# Reading nanobody substitutions against the iron donor protein CyaY

The target was CyaY, a frataxin-family iron donor protein from Candidatus Paracaedibacteraceae, and the binder was a 117-residue nanobody.

Target sequence: MTNIRALARQTLHLIAIFIEENVPEVEVEPGEEDVLIIDSHDQNFLLNYHGVTQQIWYSSAMSGAHHFALAEDGVWHCTRSKNTLDDVLSKELSHLCQRDVIIPNA

Starting nanobody: QVQLVESGGGLVQPGGSLRLSCAASRSFTDASDNGWYRQAPGKERESVASHFGEGTTLYADSVKGRFTISRDNAKNTVYLQMNSLKPEDTAVYYCTTINLRTHEYSWGQGTQVTVSS

Predicted structure:
């Protein structure tokens, strides 16, 4: 049985590491376990693992709520669109930073 | 901030074994997650193994069955046991500690592993 929570935490860790190393325009803020908080211009962008649904939930100050489920290909896909977590976050970070910012595939 | 020091790297023949150690300057907690990443010349850094605070582990497909991550909380040390080494395992290996609750994260400076005849 795959441990979905562990895979979600790994994804959040890779995003946090990428932002700390490459995206000085935004800040990673302290949160709770399984929660990644990104702060830009007094707006919060929150990623959390939701245990009941086994999904990563993204609450964006720009675009609202997104729910991502882990697919068989190992990629987090939005439940309501064809977008991936990497795509959505990359587009929004690029807008916030006014330059290309591409989250690497975990 | 937490300081991490890797050791145990070196030159080894294919099929050999190495054990990497990562000593931390502060105690790990149940919210501390640890990992080993590696970066080969000309490639991006990649995750190798993860040890989460509650004890769950994850491995990259390329190392499953050959590598084992472990954590000794009494010694503030994370280990990577590497068996059946292959030339493609050649890289600088970095350990990490991450606590999203407290916004603490650190990398070590890396230890070189070279697998060559």
């Amino acid at each position: 049985m795959t441990n979905i929570r562990a895979l979600a935490r790994q994804t959040l860790h890779l995003i946090a590491i990428f932002i700390e190393e490459n995206v000085p325009e935004v800040e990673v803020e302290p949160g709770e376990e399984d929660v990644l908080i990104i702060d830009s211009h007094d707006q919060n962008f929150l990623l959390n693992y939701h245990g009941v649904t086994q999904q990563i939930w993204y609450s964006s100050a720009m675009s609202g709520a997104h729910h991502f489920a882990l697919a068989e290909d190992g990629v987090w896909h939005c439940t309501r669109s064809k977008n991936t977590l990497d795509d959505v976050l990359s587009k929004e970070l690029s807008h916030l930073c006014q330059r290309d910012v591409i989250i690497p595939n975990a | 901030q937490v300081q991490l020091v890797e050791s145990g790297g070196g030159l080894v023949q294919p099929g050999g074994s190495l054990r990497l150690s990562c000593a931390a300057s502060r105690s790990f907690t149940d919210a501390s997650d640890n990992g080993w990443y590696r970066q080969a010349p000309g490639k991006e850094r990649e995750s190798v193994a993860s040890h989460f605070g509650e004890g769950t582990t994850l491995y990259a497909d390329s190392v499953k069955g050959r590598f084992t991550i472990s954590r000794d909380n009494a010694k503030n040390t994370v280990y990577l046991q590497m068996n059946s080494l292959k030339p493609e395992d050649t890289a600088v290996y970095y350990c990490t500690t991450i606590n999203l609750r407290t916004h603490e994260y650190s990398w070590g400076q890396g230890t070189q592993v070279t697998v060559s005849s």

The site comprised a helical face running from Arg5 to Glu21, the neighbouring strands and acidic loop from Val28 to Leu36, and residues near the chain ends. Numbering is sequential along each chain, without an antibody scheme.

Nothing was measured: every structure and outcome here came from prediction. A script chose the binder substitutions, and each variant was built on and compared with the best design so far, called the reference. The first reference was the starting nanobody, which could not be placed reliably on the target.

## 1. E54D+L100H+H103A

This variant ranked worse than the start. It shortened an acid in CDR2 and, in CDR3, exchanged a leucine for histidine and a histidine for alanine. Neither design docked convincingly, so contacts could not explain the difference.

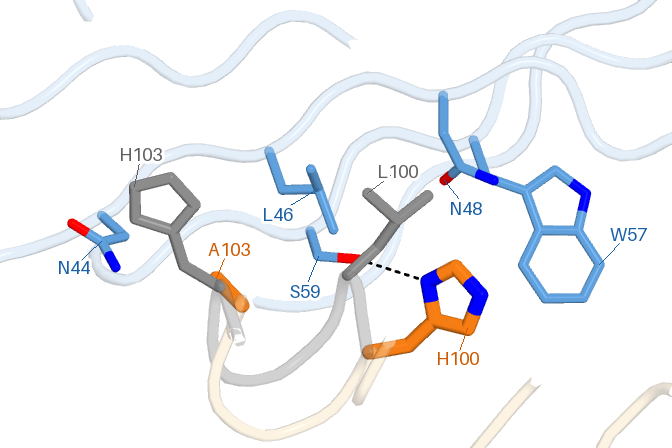
L100H+H103A near target Leu46, Asn48 and Trp57, with old side chains gray, new ones orange and target residues blue. Each close-up shows one of several predicted models, with close polar atoms joined by dashes; the discussion ignores those that don't recur across predictions.

## 2. L58A+R101K+H103N

These substitutions also ranked worse. They trimmed a CDR2 leucine, kept the positive charge at binder position 101 and put an amide at 103. The binding mode remained uncertain, leaving no structural explanation.

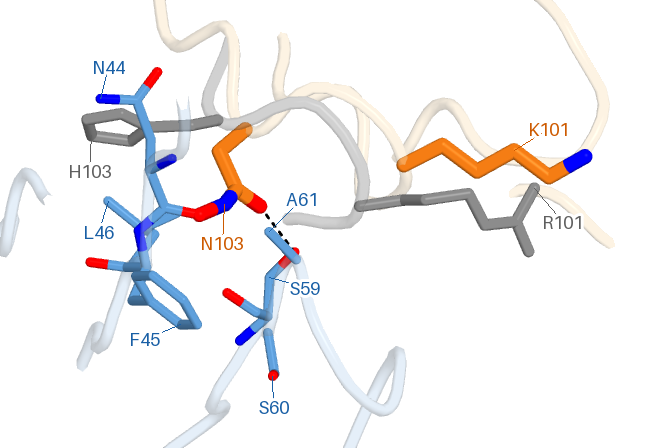
R101K+H103N near target Asn44, Phe45 and Ser59.

## 3. L100R+R101K+H103A

The variant ranked worse, and the start remained the reference. Arginine added positive charge to CDR3, but no dependable interface emerged in this combination.

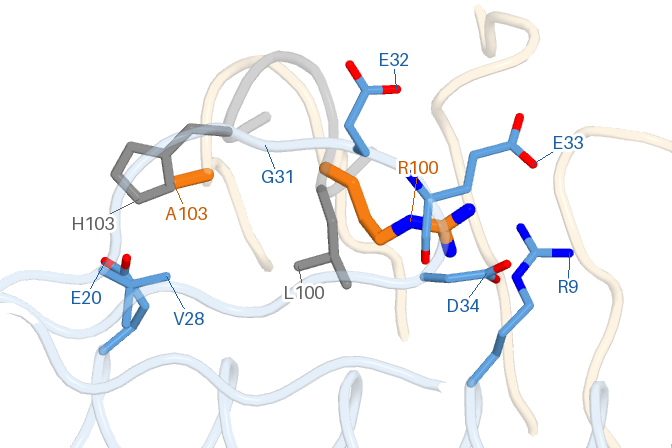
L100R+H103A with target Glu20, Gly31, Glu32 and Glu33.

## 4. L100R+H103I+E104M

This combination ranked far better and became the reference. A well-defined complex appeared. Binder Arg100 lay against target His13 and Leu36, made a main-chain hydrogen bond with Gly31, and hydrogen-bonded to the backbone of Glu33 and Val35. Binder Ile103 rested on target Glu20, Glu29 and Pro30, while Met104 found no lasting partner.

Arginine's long reach and hydrogen-bond donors suit exposed backbone, and removing binder Glu104 may have eased the approach to an acidic surface. Variant 3 also had Arg100, however, so that residue did not guarantee the gain.

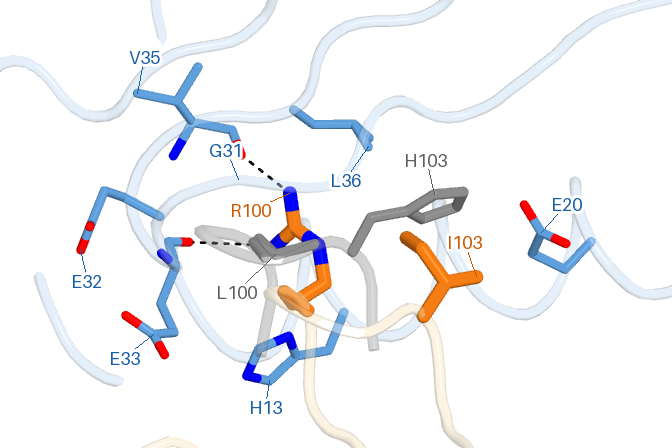
L100R+H103I with target His13, Glu20, Gly31, Glu33, Val35 and Leu36.

## 5. G53S+I98V+I103K

The changes were expected to reduce affinity. Binder Ser53, like the glycine before it, only grazed target Arg9. The shorter Val98 kept target His13 but lost Ile17, and Lys103 kept Glu29 and Pro30 but lost Glu20.

Binder Arg100 also lost its contact with target His13 and its bond to the Glu33 backbone, while binder Tyr105 traded target Glu21 for Ala16. Thinner coverage of the helix plausibly contributed.

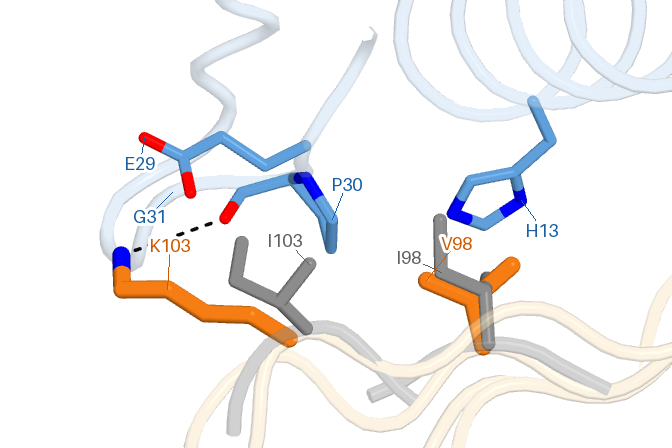
I98V+I103K with target His13, Glu29 and Pro30.

## 6. L58A+T96Y+I98V

Predicted affinity fell sharply, and the binder no longer had a reliable placement. In the reference, binder Leu58 had covered target Ala6 and Leu7, Ile98 had met His13 and Ile17, and Thr96 had no stable partner. Two contacting side chains shrank while another grew, and their effects could not be separated.

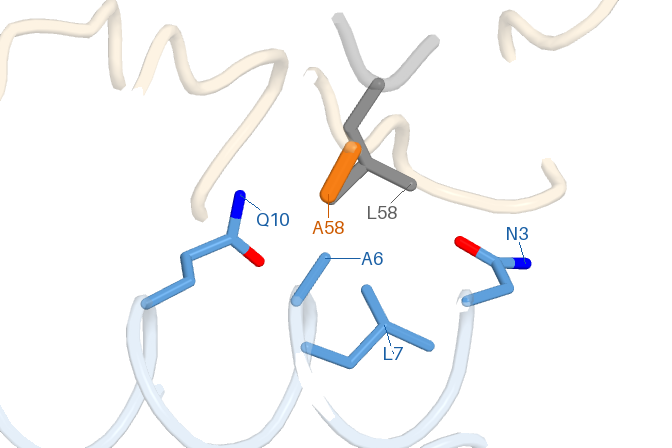
L58A with target Asn3, Ala6, Leu7 and Gln10.

## 7. F52Y+T56N+I98Y

This variant ranked far worse, with no trustworthy docking. Binder Phe52 had rested on target Ala6 and Arg9, whereas Thr56 had only brushed Asn3. An added hydroxyl at 52, or a bulky ring replacing Ile98 against target His13 and Ile17, may have fitted poorly on the helix.

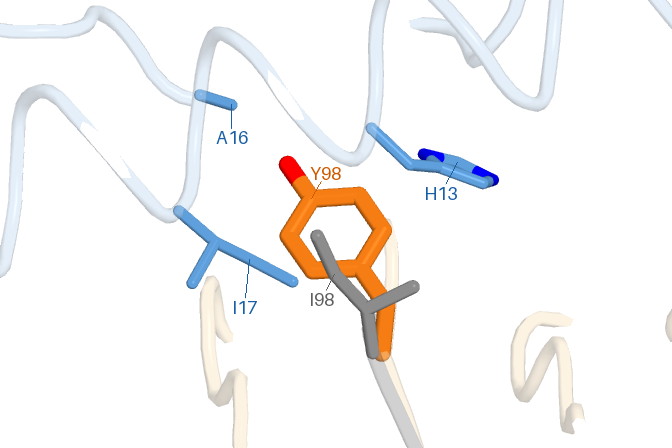
I98Y with target His13, Ala16 and Ile17, laid onto the reference pose.

## 8. A31N+F52E+L58Y

A large reduction in affinity was expected, and the nanobody adopted a different pose. Binder position 52 left target Ala6 and Arg9 for Trp57, and position 58 left Ala6 and Leu7 for His50, Val52, Thr53 and Trp57. In CDR1, Asn31 lost alanine's faint contact with target Glu33. Glutamate probably could not replace the broad nonpolar face of Phe52, and the new contacts evidently did not compensate.

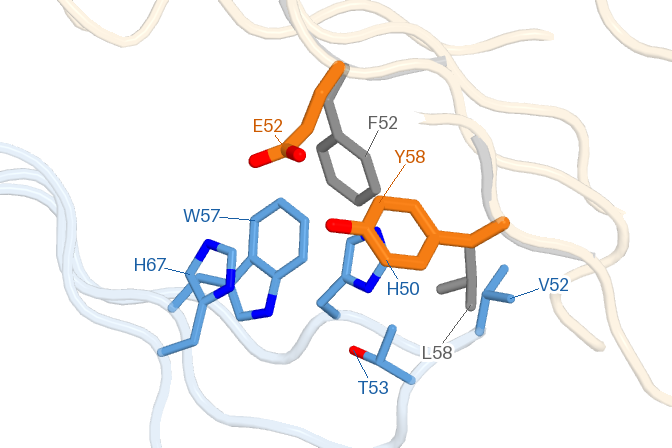
F52E+L58Y with target His50, Val52, Thr53 and Trp57.

## 9. G53F+R100S+R101D

These changes ranked far worse and left the complex undefined. Binder Arg101 had formed salt bridges with target Glu32 and Glu33, where aspartate would be repelled. Serine lacked Arg100's reach toward the loop backbone, and Phe53 added bulk beside target Arg9. Any of these could have contributed.

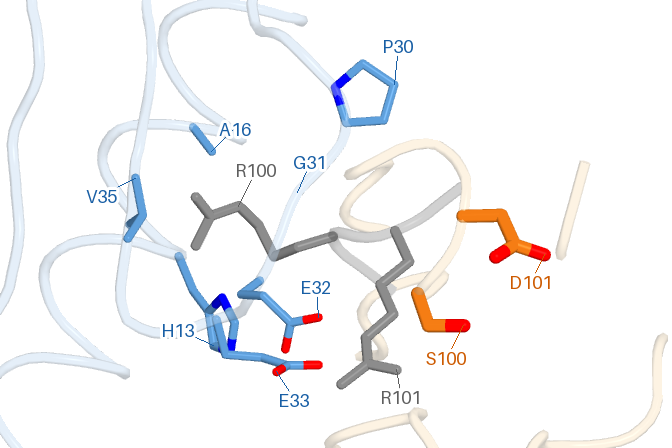
R100S+R101D with target His13, Gly31, Glu32 and Glu33, laid onto the reference pose.

## 10. F52Q+L58V+R100Y

Affinity was expected to drop steeply, and no clear binding mode survived. Glutamine removed the binder's ring from target Ala6 and Arg9, and valine shortened the side chain over Ala6 and Leu7. Tyr100 retained bulk but lacked arginine's charge and several donors, suggesting that size alone did not satisfy the target loop.

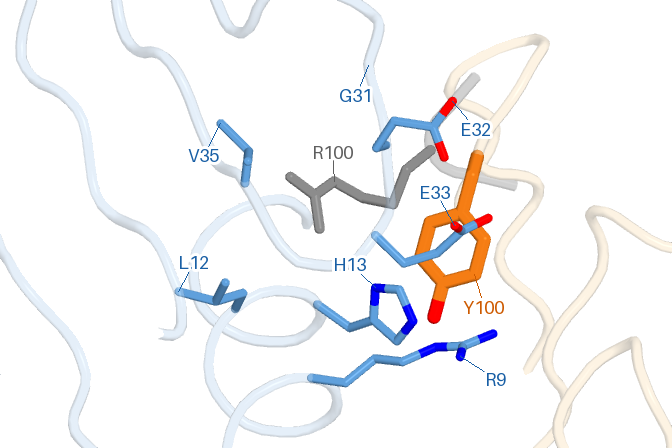
R100Y with target His13, Gly31, Glu33 and Val35, laid onto the reference pose.

## 11. A31E+L58I+R101I

The variant ranked far worse and could not be positioned with confidence. It placed an acid where binder Ala31 had skimmed target Glu33, and removed Arg101's salt bridges to Glu32 and Glu33. That electrostatic mismatch seemed a likelier cause than the altered branching at binder position 58, though neither was isolated.

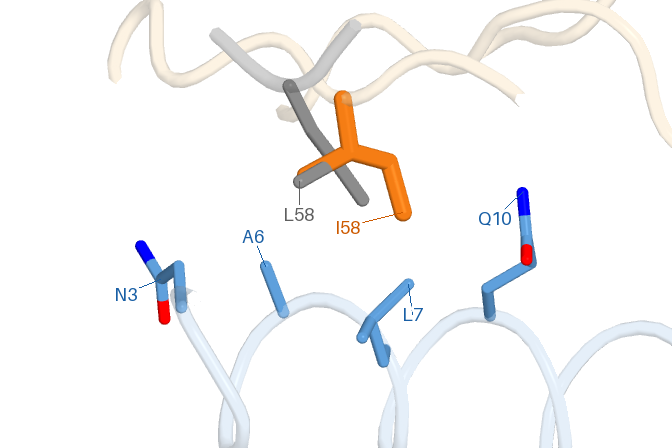
L58I with target Asn3, Ala6, Leu7 and Gln10.

## 12. L58Y+R100S+Y105K

This set was expected to reduce affinity greatly, and its docking was uncertain. Binder Tyr105 had spread across target Ile17, Glu20 and Glu21. Lysine offered complementary charge but no flat ring. Serine again removed Arg100's long side chain, while Tyr58 added bulk near target Ala6 and Leu7.

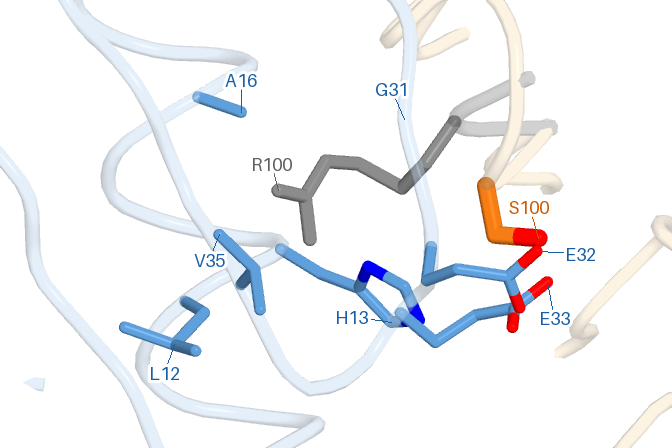
R100S with target His13, Gly31, Glu33 and Val35, laid onto the reference pose.

## 13. D33E+L58A+R101L

The combination ranked far worse, without a credible complex. Binder Asp33 had formed a salt bridge with target Arg9 and touched and hydrogen-bonded to His13, despite lying near the like-charged target Glu33. Lengthening it may have upset that balance. The variant also gave up binder Arg101's salt bridges and Leu58's bulk.

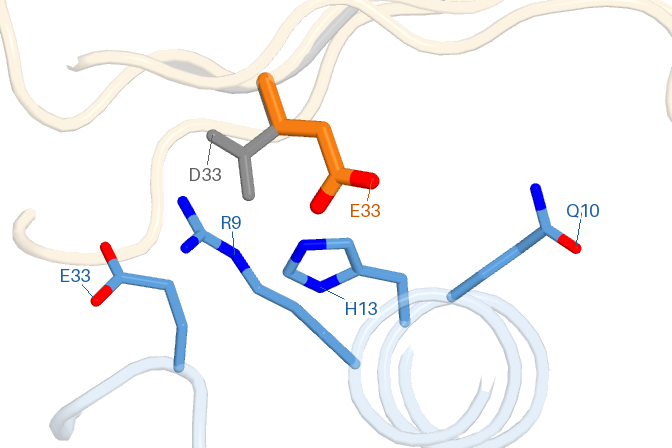
D33E with target Arg9, His13 and Glu33, laid onto the reference pose.

## 14. F52Y+E54Y+I98L

A large loss of affinity was predicted, and the placement became unreliable. Tyrosine could not reproduce the salt bridge from binder Glu54 to target Arg9. The subtler changes at binder positions 52 and 98 may also have disturbed the fit along the helix.

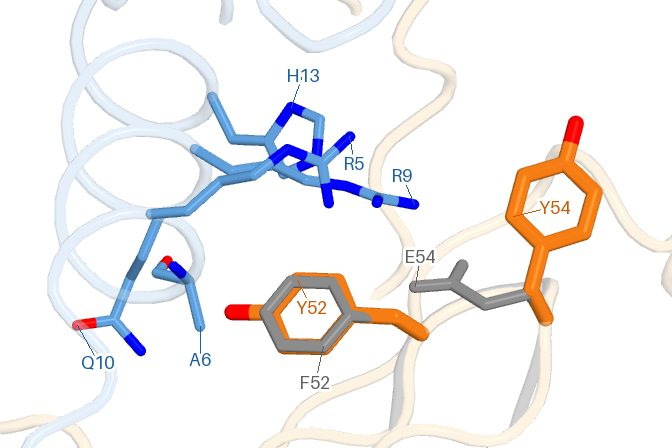
F52Y+E54Y with target Arg5, Ala6 and Arg9, laid onto the reference pose.

## 15. A31H+S50L+R101L

This variant ranked far worse and settled into no dependable orientation. Leucine could supply neither binder Ser50's hydrogen bond to target Gln10 nor Arg101's charge opposite Glu32 and Glu33. His31 also enlarged a residue beside that target loop. Losing the polar pairings was a plausible cause.

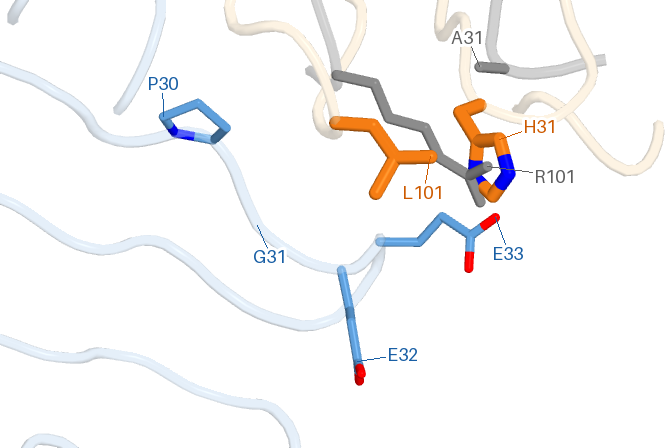
A31H+R101L with target Pro30, Gly31, Glu32 and Glu33.

## 16. D33W+T56I+R100Y

Expected affinity was much lower, and the interface was unresolved. Large aromatics replaced binder Asp33, the partner of target Arg9 and His13, and Arg100, the partner of the loop backbone. These losses probably mattered more than altering Thr56's marginal contact with target Asn3.

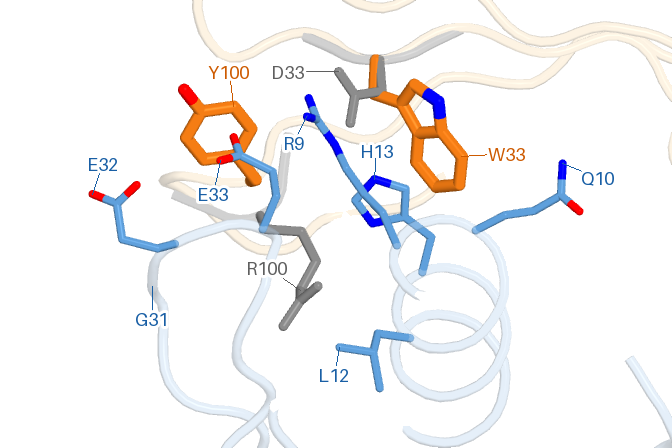
D33W+R100Y with target Arg9, His13 and Glu33, laid onto the reference pose.

## 17. T96Y+I98V+I103K

This variant was expected to enhance affinity and replaced variant 4 as the reference. Binder Tyr96 reached target Leu14 and Ile17, where threonine had made no steady contact. Val98 retained only target His13, and Lys103 only Pro30.

The pose shifted and engaged the framework: binder Glu44 hydrogen-bonded to the backbone of target Asn105, and Arg45 met Leu14 and bonded to its backbone. Binder Arg100 lost target His13 and its earlier bonds to Gly31 and Glu33.

Variant 5 shared I98V+I103K but had G53S instead of T96Y, which suggests that the ring helped by covering the Ile17 that valine vacated. Yet variant 6 contained T96Y+I98V and ranked far worse, so any benefit depended on context.

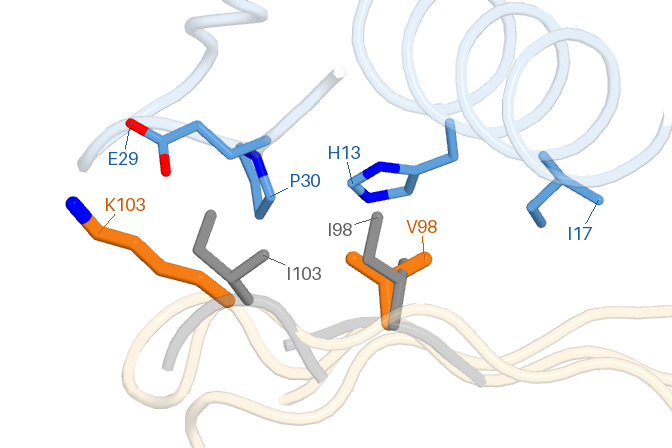
I98V+I103K with target His13, Ile17, Glu29 and Pro30.

## 18. A31G+G53S+L58A

The variant ranked better and was carried forward. Binder position 31 still had no regular partner, and Ser53 gained a slight touch on target Arg9. Where Leu58 had covered target Ala6, Leu7 and Gln10, alanine only skimmed Ala6 and Gln10.

Elsewhere, binder Ser50 settled against target Gln10, Phe52 reached His13, and Tyr96 gained a hydrogen bond to His13 while losing Leu14. Binder Arg45 lost target Pro104, and Arg100 was no longer close to the like-charged target Arg9.

A smaller residue at 58 may have let CDR2 seat differently in this shifted pose. L58A had appeared only in lower-ranked variants before, so smaller was not a general rule.

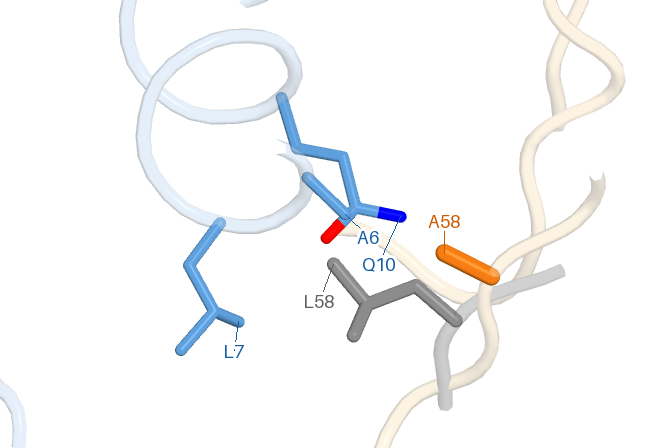
L58A with target Ala6, Leu7 and Gln10.

## 19. F52Y+S53G+Y59D

These substitutions ranked far worse, and the defined pose was lost. Binder Phe52 had spanned target Ala6, Arg9 and His13, Ser53 had grazed Arg9, and Tyr59 had no persistent target contact. Earlier references had tolerated Gly53, so suspicion fell on the hydroxyl at 52 or an indirect effect of Asp59.

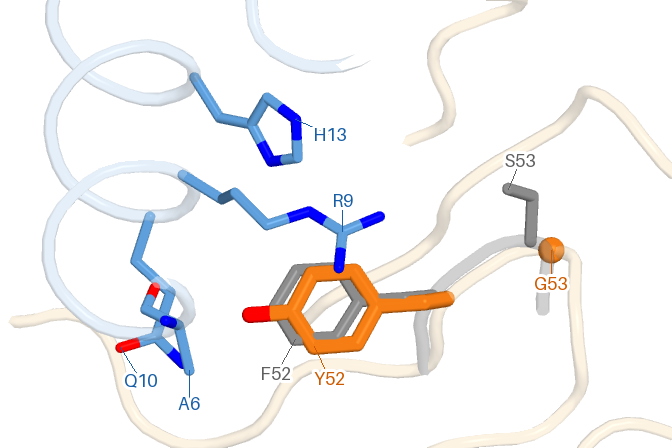
F52Y+S53G with target Ala6, Arg9 and His13, laid onto the reference pose.

## The final design and what CyaY wants

Variant 18 was the best overall. It ranked far better than the start and had a confidently predicted interface, carrying A31G+G53S+L58A+T96Y+I98V+L100R+I103K+E104M in place of the original residues, with Lys103 descending from the starting histidine by way of isoleucine.

Final sequence: QVQLVESGGGLVQPGGSLRLSCAASRSFTDGSDNGWYRQAPGKERESVASHFSEGTTAYADSVKGRFTISRDNAKNTVYLQMNSLKPEDTAVYYCYTVNRRTKMYSWGQGTQVTVSS

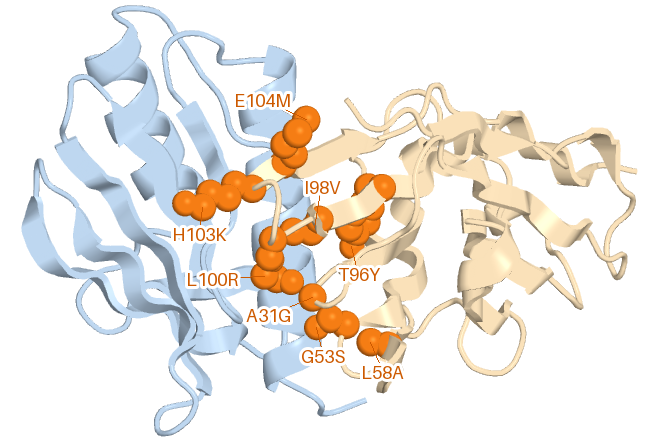
The final complex, with the target pale blue, the binder pale orange and side chains that differ from the start as orange spheres.

Along the helix, the predictions favored acids at binder positions 33 and 54 opposite target Arg9, and serines at 47 and 50 hydrogen-bonding to Gln10. Target His13 was a hub, meeting binder Asp33, Phe52, Tyr96 and Val98. Aromatic binder residues Tyr37, Tyr96 and Trp107 covered target Ile17, and framework Arg45 paired with Glu21.

At the strand and loop, they favored binder Arg100 bonding to the backbone of target Gly31 and Glu33, and Tyr105 lying across Ala16, Val28, Glu29, Pro30 and Leu36. Binder Arg101 looked worth keeping, although its earlier salt bridges were not among the final contacts.

The predictions argued against replacing binder Phe52, even with tyrosine, enlarging Asp33, removing either CDR3 arginine, or adding acids beside the target's acidic loop. Because substitutions always came in groups, these were preferences of combinations, and small residues at 58 and 98 were favored only alongside suitable neighbours.